User: This site combines a β-strand with backbone groups available for hydrogen bonding, a hydrophobic patch beside a helix, and scattered charges. How can one minibinder satisfy all three? The target is a BFN domain-containing protein.

Target sequence: MIEKNSEGSQKNKISNGLIIKKEHLRSTIFPEEVQNEIIDSPYYLLIFISREDVIKIFCFPTQNKMIKKILIKLEEFSPEVVKGISEVLNDLQLNKDILHTTGICYELEKCFYETYLVGETLAEGDITVSMINKKFMAIPRVNRVSIEDIPMINE

Starting binder: MKIEVLSKKVYVREETGRRIAILKVKVIKGDRVFEQDLQYYVDEDSRAIEFDNLEPIQDEEIFEALKELLEEAVDAVR

Predicted structure:
Amino acid sequence: MIEKNSEGSQKNKISNGLIIKKEHLRSTIFPEEVQNEIIDSPYYLLIFISREDVIKIFCFPTQNKMIKKILIKLEEFSPEVVKGISEVLNDLQLNKDILHTTGICYELEKCFYETYLVGETLAEGDITVSMINKKFMAIPRVNRVSIEDIPMINE
Amino acid sequence: MKIEVLSKKVYVREETGRRIAILKVKVIKGDRVFEQDLQYYVDEDSRAIEFDNLEPIQDEEIFEALKELLEEAVDAVR
């Protein structure tokens, strides 16, 4: 659930992702020096993480434009629950597809595990969104699972 | 286990009273050596701890040490 997109409450919003093509990267905010250091790739995942005092921007080169984000709401943030999440990802053979993971906990009530996955395994395999949801929801202390496709800008 | 602070920025936003700690650390435990970025935000009504790489959180000793380090950092700027 997202109450505000740009500012204010960030209770249910961890980050925003979008995919751009290689040619679009060269027209972005990145200085030439930074662009020269980035691995050449047909696509790039941009992740924007907005906090009160900082906006963090991650840029991940990717060969595949099919990217999904899994957002998991947790009762609490603990080593055991993170291990449980990791075990599900390993069992589904999705651990190799992880591009980025963020964890954040607002007091005792609002903890989140968020991961971006390149979706090749999800697109072709026997793994469905419903199956992934079911497996994560079976982990003790997992309250909610949200899975979404990351859009490509200009396509 | 050894934790080495590579950089540390801790301050208070006067407009809100929010304390902010932004750390980069090097963690050495046995054969594991890695760097971790950490953020902690605290004000009167809320707090948030953020990790940008969750592998350390699976190790309870590392997790608790990093949490303590962050709490000490923000408490120092009261």

Reply: The starting design pairs its fourth strand with that target strand, sets its helices against the patch, and offers arginines to an acidic loop. Every structure and outcome here is computed, and none comes from a binding measurement. Each trial edits the best design so far, called the parent.

User: What happens with R13Q and S46A?

Reply: Binder Arg13, on the first strand, forms a salt bridge with target Asp53, while Ser46 only grazes target Glu107. Predicted affinity decreases. The variant has no reliable pose, so losing the charge pair is only a possible cause.

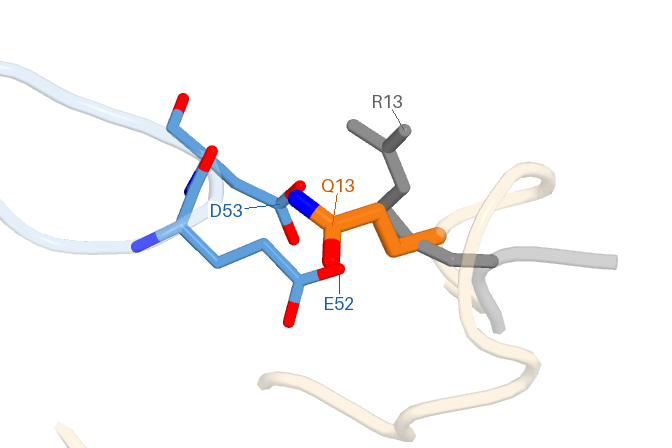
R13Q is overlaid on the parent's pose near target Glu52 and Asp53, with the old side chain gray, the new one orange and target residues blue. Throughout, dashed lines are the polar contacts of just the one model drawn; only those that persist from model to model count as bonds in the text.

User: And R47G with A48T, on the fourth strand?

Reply: Binder Arg47 shares a backbone hydrogen bond with target Glu107, and Ala48 rests against target Ile104 and Tyr106. The pair is predicted to be neutral and is not kept. Its placement is too uncertain to assign new contacts.

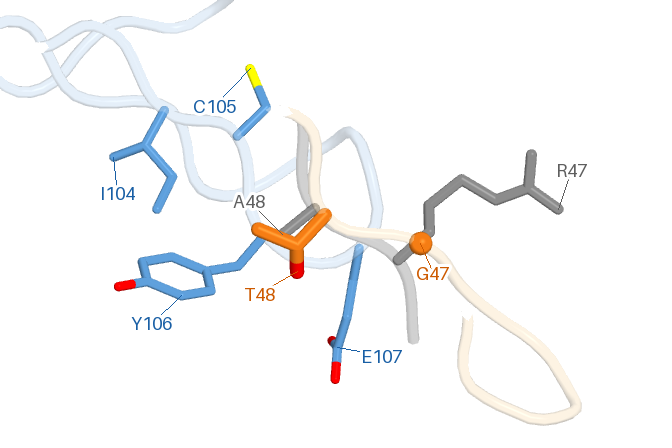
R47G and A48T are shown beside target Ile104, Cys105, Tyr106 and Glu107.

User: What about Y11E?

Reply: Binder Tyr11 lies against target Asp53 and hydrogen-bonds to it. Predicted affinity is about unchanged. An acid near an aspartate might be expected to repel it, but there is no dependable pose to explain the tolerance.

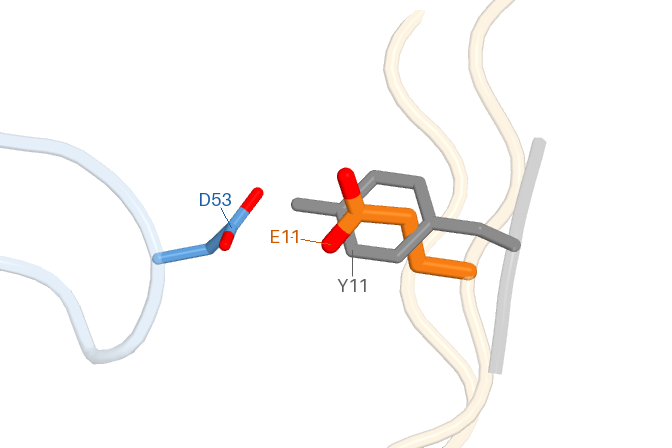
Y11E is shown with target Asp53.

User: How do E50W and F51Q fare?

Reply: Binder Glu50 forms a salt bridge with target Arg51 and touches Thr102 and Ile104. Binder Phe51 meets target Phe77 and pairs its backbone with Gly103. These edits are predicted to impair binding. No trustworthy pose emerges, though removing either the charge pair or the aromatic contact could contribute.

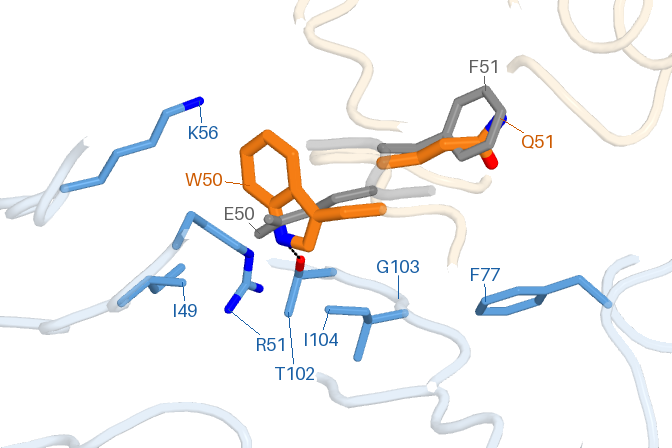
E50W and F51Q appear among target Arg51, Phe77, Thr102, Gly103 and Ile104.

User: What do I49V and N53L do?

Reply: Binder Ile49 pairs its backbone with target Cys105, and the loop residue Asn53 brushes target Thr101. The combination is predicted to be deleterious. One edit shortens a side chain and the other removes a polar amide, but the uncertain pose leaves the cause open.

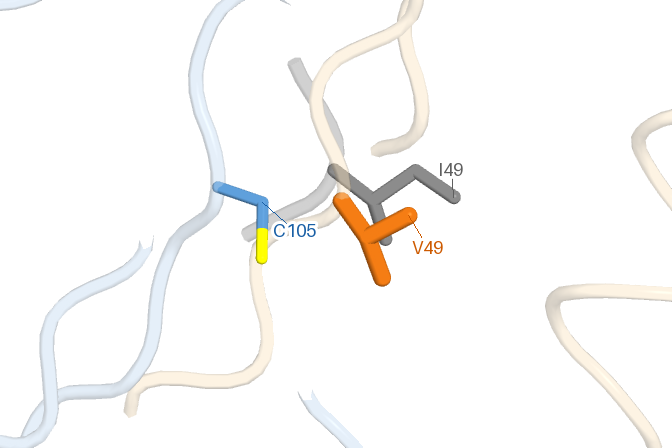
I49V is shown beside target Cys105.

User: And R18Q with F51D?

Reply: Binder Arg18 forms a salt bridge with target Glu52, while Phe51 contacts target Phe77 and Gly103. Predicted affinity decreases, so the starting design remains the parent. The pose is unresolved; the cost may come from losing the salt bridge or placing a carboxylate by a hydrophobic surface.

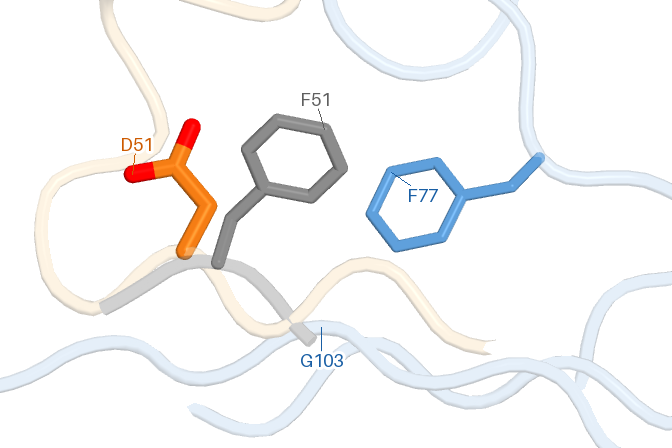
F51D is shown with target Phe77 and Gly103.

User: What about A48E with I57L?

Reply: Binder Ala48 touches target Ile104 and Tyr106, and Ile57, in the first helix, touches target Phe77 and Val82. Predicted affinity increases greatly, making this the parent. Glu48 retains the Tyr106 contact and Leu57 the Phe77 contact, while binder Asn53 and Leu54 gain backbone hydrogen bonds to target Thr101. The binder may sit better along the strand, but neither edit can be credited alone.

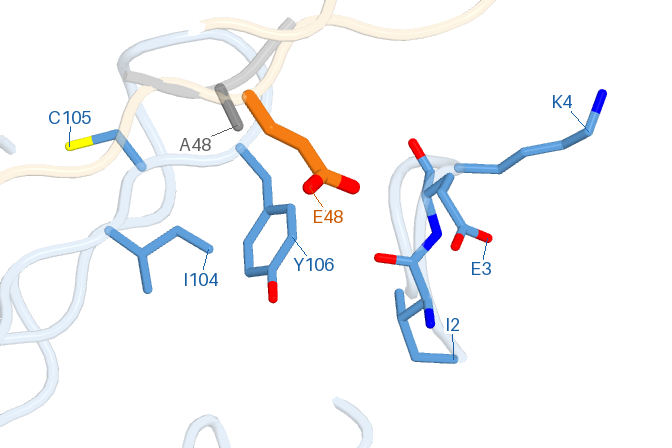
A48E appears with target Ile104, Cys105, Tyr106 and residues near the target's N-terminus.

User: How does I49M fare?

Reply: In this parent, binder Ile49 nestles against target Cys105 and Leu108 and pairs its backbone with Cys105. The edit is predicted to be beneficial and is carried forward. Met49 keeps only the backbone bond, so the contacts do not explain the gain. A longer side chain without β-branching may be easier to accommodate.

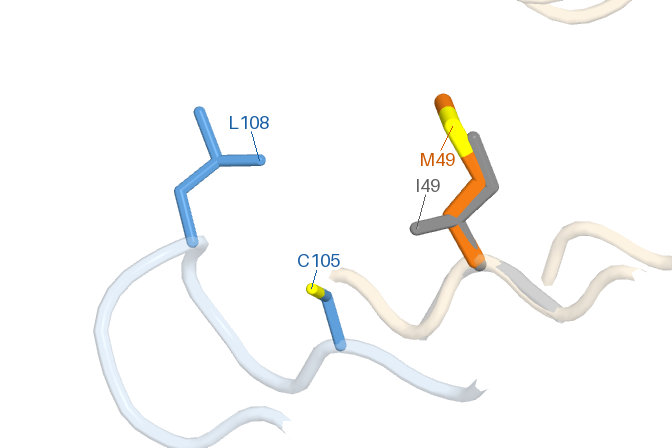
I49M is shown with target Cys105 and Leu108.

User: What happens with Q39Y and L54W?

Reply: Binder Gln39 skims target Arg51, Val54 and Lys56. Binder Leu54 fits against target Phe77, Thr101, Thr102, Gly103 and Tyr113, with a backbone hydrogen bond to Thr101. Predicted affinity decreases sharply.

Tyr39 just reaches target Lys56, while Trp54 extends to target Leu74, Val82 and Ile85 and leaves Thr101 and Thr102. Binder Asn53 loses its Thr101 bond, and Tyr11 loses target Asp53. The bulky indole may displace the binder from the strand, although its effect is not isolated.

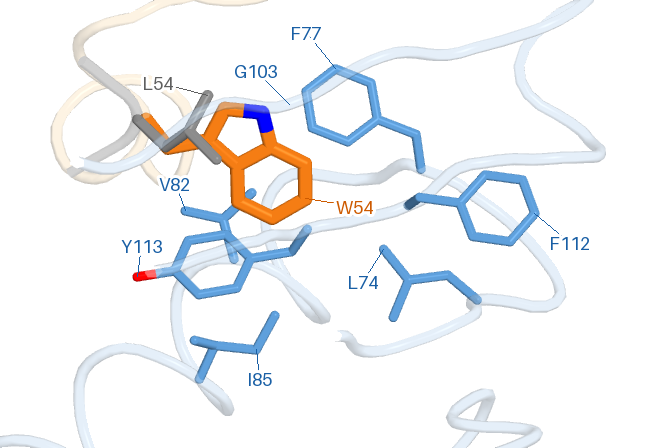
L54W appears among target Leu74, Phe77, Val82, Ile85 and Tyr113.

User: And F51Y with Q58I?

Reply: Binder Phe51 now makes only its backbone bond with target Gly103, and Gln58 lies against target Val82 and Lys83. The pair is predicted to be strongly deleterious. Tyr51 adds contact with target Phe77 and Ile58 keeps the same partners, but binder Asn53 loses its bond to target Thr101. Burying a hydroxyl or putting a β-branched residue in the helix could be costly.

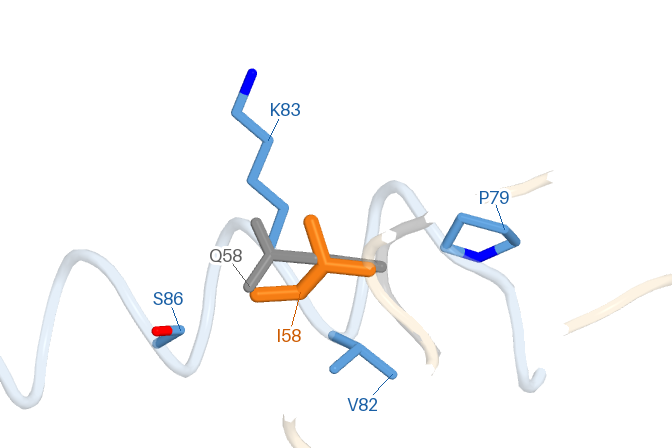
Q58I is shown with target Pro79, Val82, Lys83 and Ser86.

User: What does M49F do?

Reply: Binder Met49 holds target Cys105 through the backbone. The edit is predicted to be neutral, so methionine stays. Phe49 keeps that bond and adds packing against target Phe77, Cys105 and Leu108. There seems to be room for a ring, but added contact need not raise predicted affinity.

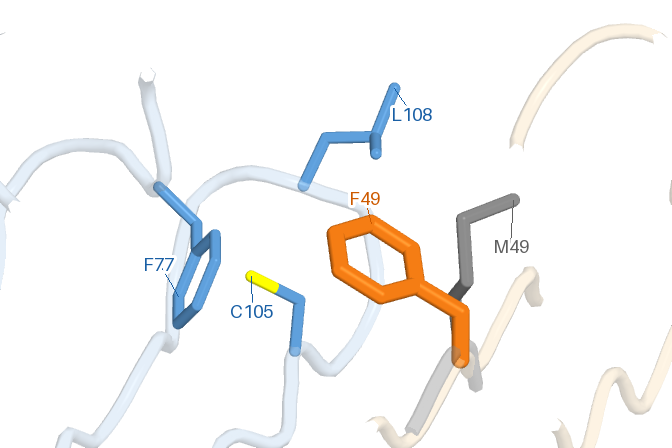
M49F appears beside target Phe77, Cys105 and Leu108.

User: How about M49I with Q58E?

Reply: Binder Met49 pairs with target Cys105, and Gln58 touches target Val82 and Lys83. Together the edits are predicted to impair binding. Ile49 adds packing against Cys105, Glu58 keeps both neighbors, and binder Asn53 loses its bond to target Thr101. Undoing the earlier methionine gain is a plausible cause.

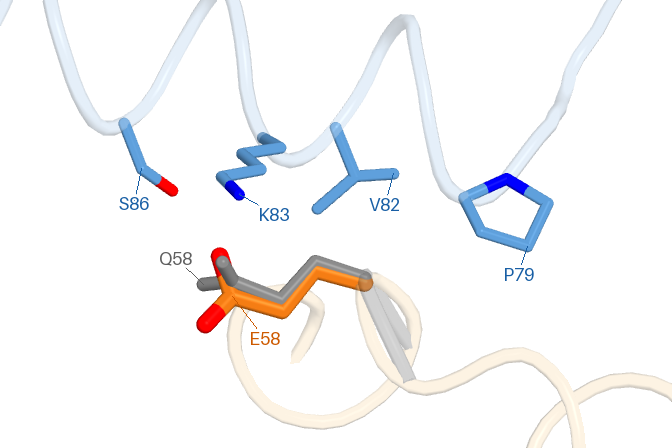
Q58E is shown with target Pro79, Val82, Lys83 and Ser86.

User: And E48A with F51W?

Reply: Binder Glu48 rests on target Tyr106, and Phe51 pairs with target Gly103. This combination is predicted to improve binding greatly and becomes the parent.

Ala48 still touches Tyr106. Trp51 keeps the backbone bond and spreads over target Phe77, Gly103, Ile104 and Cys105. Binder Arg47 gains packing against target Glu107, Leu57 reaches target Val82, and binder Asp52 replaces Asn53 in bonding to target Thr101. The broad indole plausibly fills the space between the strand and Phe77, though the return to alanine may also contribute.

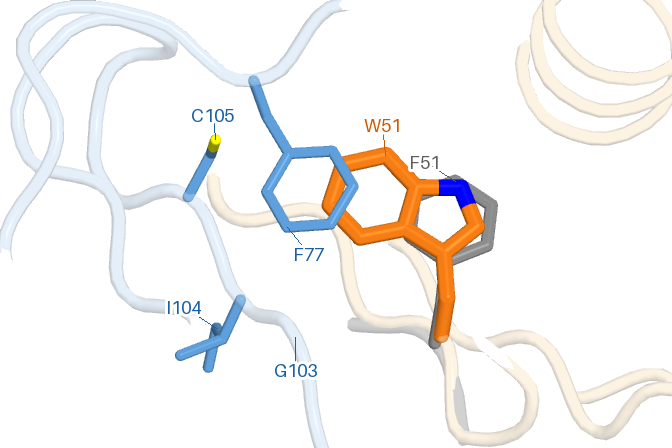
F51W appears among target Phe77, Gly103, Ile104 and Cys105.

User: What happens with M49A?

Reply: The only steady contact of binder Met49 is still its backbone bond with target Cys105. Predicted affinity decreases. Ala49 preserves that bond, but binder Leu57 loses target Val82. Since phenylalanine is tolerated here, side-chain bulk may indirectly support the surrounding interface.

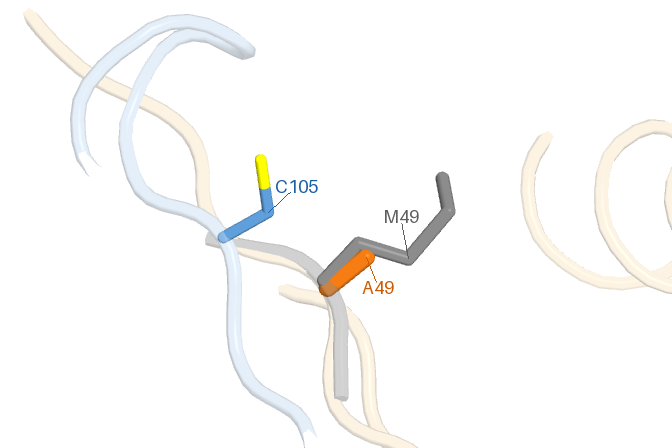
M49A is shown beside target Cys105.

User: What about R47N and E50L?

Reply: Binder Arg47 makes backbone hydrogen bonds with target Glu107 and lies along Glu107 and Leu108. Binder Glu50 pairs with the charge of target Arg51 and touches Thr102 and Ile104. The edits are predicted to be deleterious.

Asn47 keeps the hydrogen bonds without the packing, and Leu50 touches target Arg51 and Ile104 without a salt bridge. New salt bridges join binder Lys9 to target Asp53 and binder Asp37 to target Lys56, but apparently do not compensate.

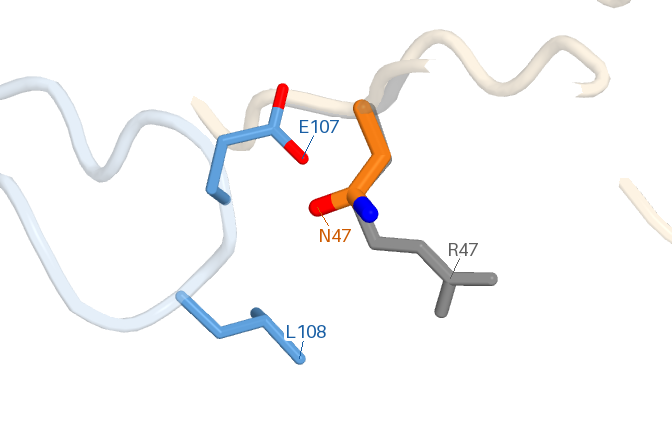
R47N is shown with target Glu107 and Leu108.

User: How does E55Q fare?

Reply: Binder Glu55, in the first helix, makes only glancing contact with target Val82 and Ser86. Predicted affinity holds about steady, and the parent stays. Gln55 hydrogen-bonds to target Asn95, while binder Leu57 loses Val82. These changes may offset each other, or this peripheral charge may matter little.

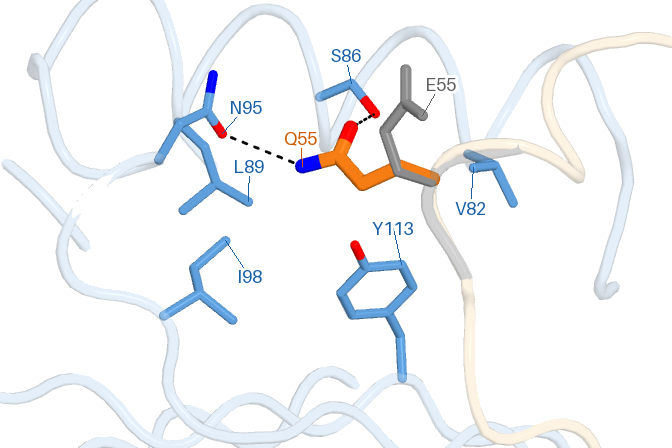
E55Q appears with target Val82, Ser86, Leu89 and Asn95.

User: And D52E with L57N?

Reply: Binder Asp52 has a backbone hydrogen bond to target Thr101, and Leu57 covers target Phe77 and Val82. The pair is predicted to impair binding severely.

The binder's new Glu52 forms a salt bridge with target Lys56 and touches target Phe58, but Asn57 finds no lasting partner. Bonding around Thr101 rearranges, and binder Trp51 loses target Ile104 and Cys105. A polar amide probably suits the hydrophobic patch poorly, though the longer loop side chain could also shift the binder.

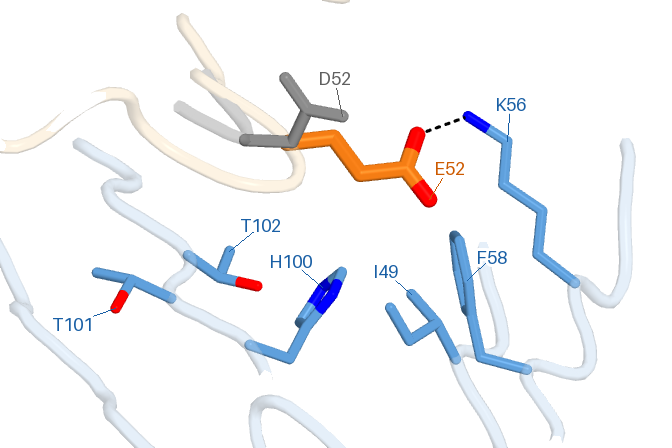
D52E is shown with target Lys56, Phe58, His100 and Thr101.

User: What does Q58E do by itself?

Reply: Binder Gln58 touches target Val82 and Lys83 and, in this parent, hydrogen-bonds to Ser86. The edit is predicted to be neutral and is not kept. Glu58 retains the packing without that hydrogen bond, and binder Asn53 takes over from Asp52 at target Thr101. The Ser86 bond seems dispensable, and M49I looks the likelier cause of the earlier paired loss, although the parents differ.

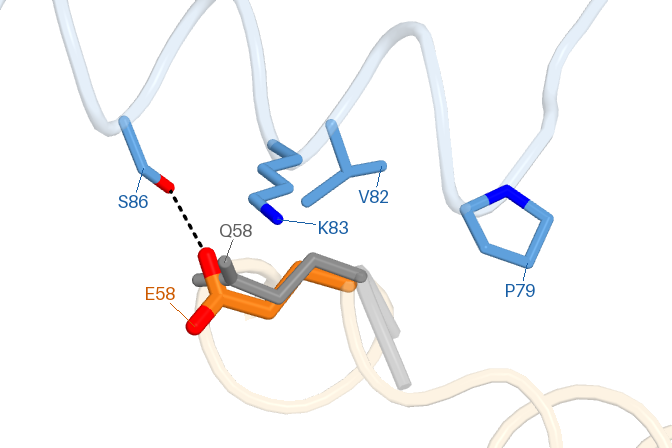
Q58E appears beside target Pro79, Val82, Lys83 and Ser86.

User: What about Q58L with F63M?

Reply: Binder Gln58 contacts target Val82, Lys83 and Ser86, while Phe63, in the second helix, sits against target Phe77 and Pro79. Predicted affinity decreases substantially.

Leu58 merely brushes Pro79, whereas Met63 keeps both partners and adds target Ser78. Farther away, binder Tyr11 loses target Asp53. Losing hold of the target helix or giving up the rigid aromatic ring could explain the result.

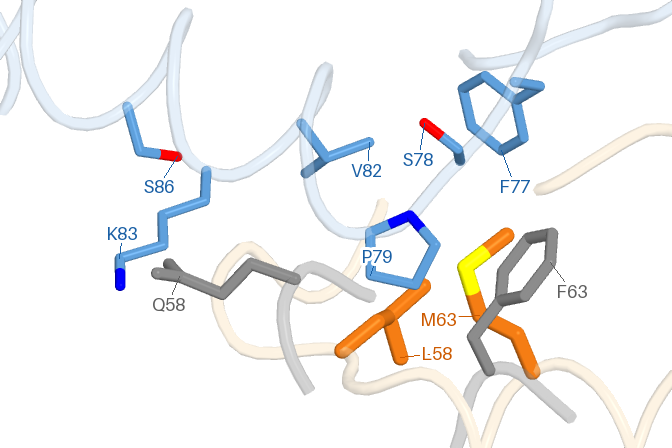
F63M and Q58L appear among target Phe77, Ser78, Pro79, Val82, Lys83 and Ser86.

User: Which design is best overall, and what does this target want?

Reply: The best is the parent established by E48A and F51W. It differs from the start by I49M, F51W and I57L, with far higher predicted affinity and a confidently modelled interface.

Its sequence: MKIEVLSKKVYVREETGRRIAILKVKVIKGDRVFEQDLQYYVDEDSRAMEWDNLEPLQDEEIFEALKELLEEAVDAVR

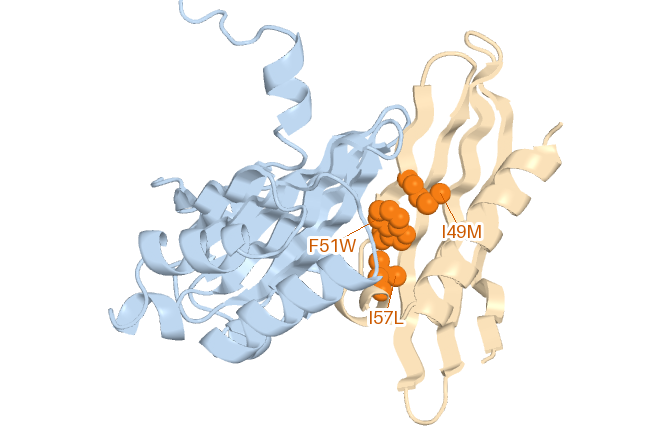
The whole complex shows the target in pale blue and the binder in pale orange, with side chains that differ from the start as orange spheres.

The predictions favor a binder strand whose backbone at positions 47, 49 and 51 pairs with target Glu107, Cys105 and Gly103, followed by a loop that hydrogen-bonds to target Thr101. Binder position 49 prefers methionine or phenylalanine to alanine or isoleucine. Around target Phe77, the favored arrangement is a hydrophobic cluster of binder Trp51, Leu54, Leu57 and Phe63, although the evidence for each comes from paired edits.

At the rim, the favored design sets binder Arg13 and Arg18 against the acidic loop, Glu50 against target Arg51, and the long Arg47 side chain along target Glu107 and Leu108. Glutamine and glutamate both serve at binder positions 55 and 58.

With the same caution about paired edits, the predictions disfavor removing those rim charges, or giving the binder glutamine, aspartate or tyrosine at 51, tryptophan at 54, asparagine at 57, or a branched hydrophobic side chain at 58.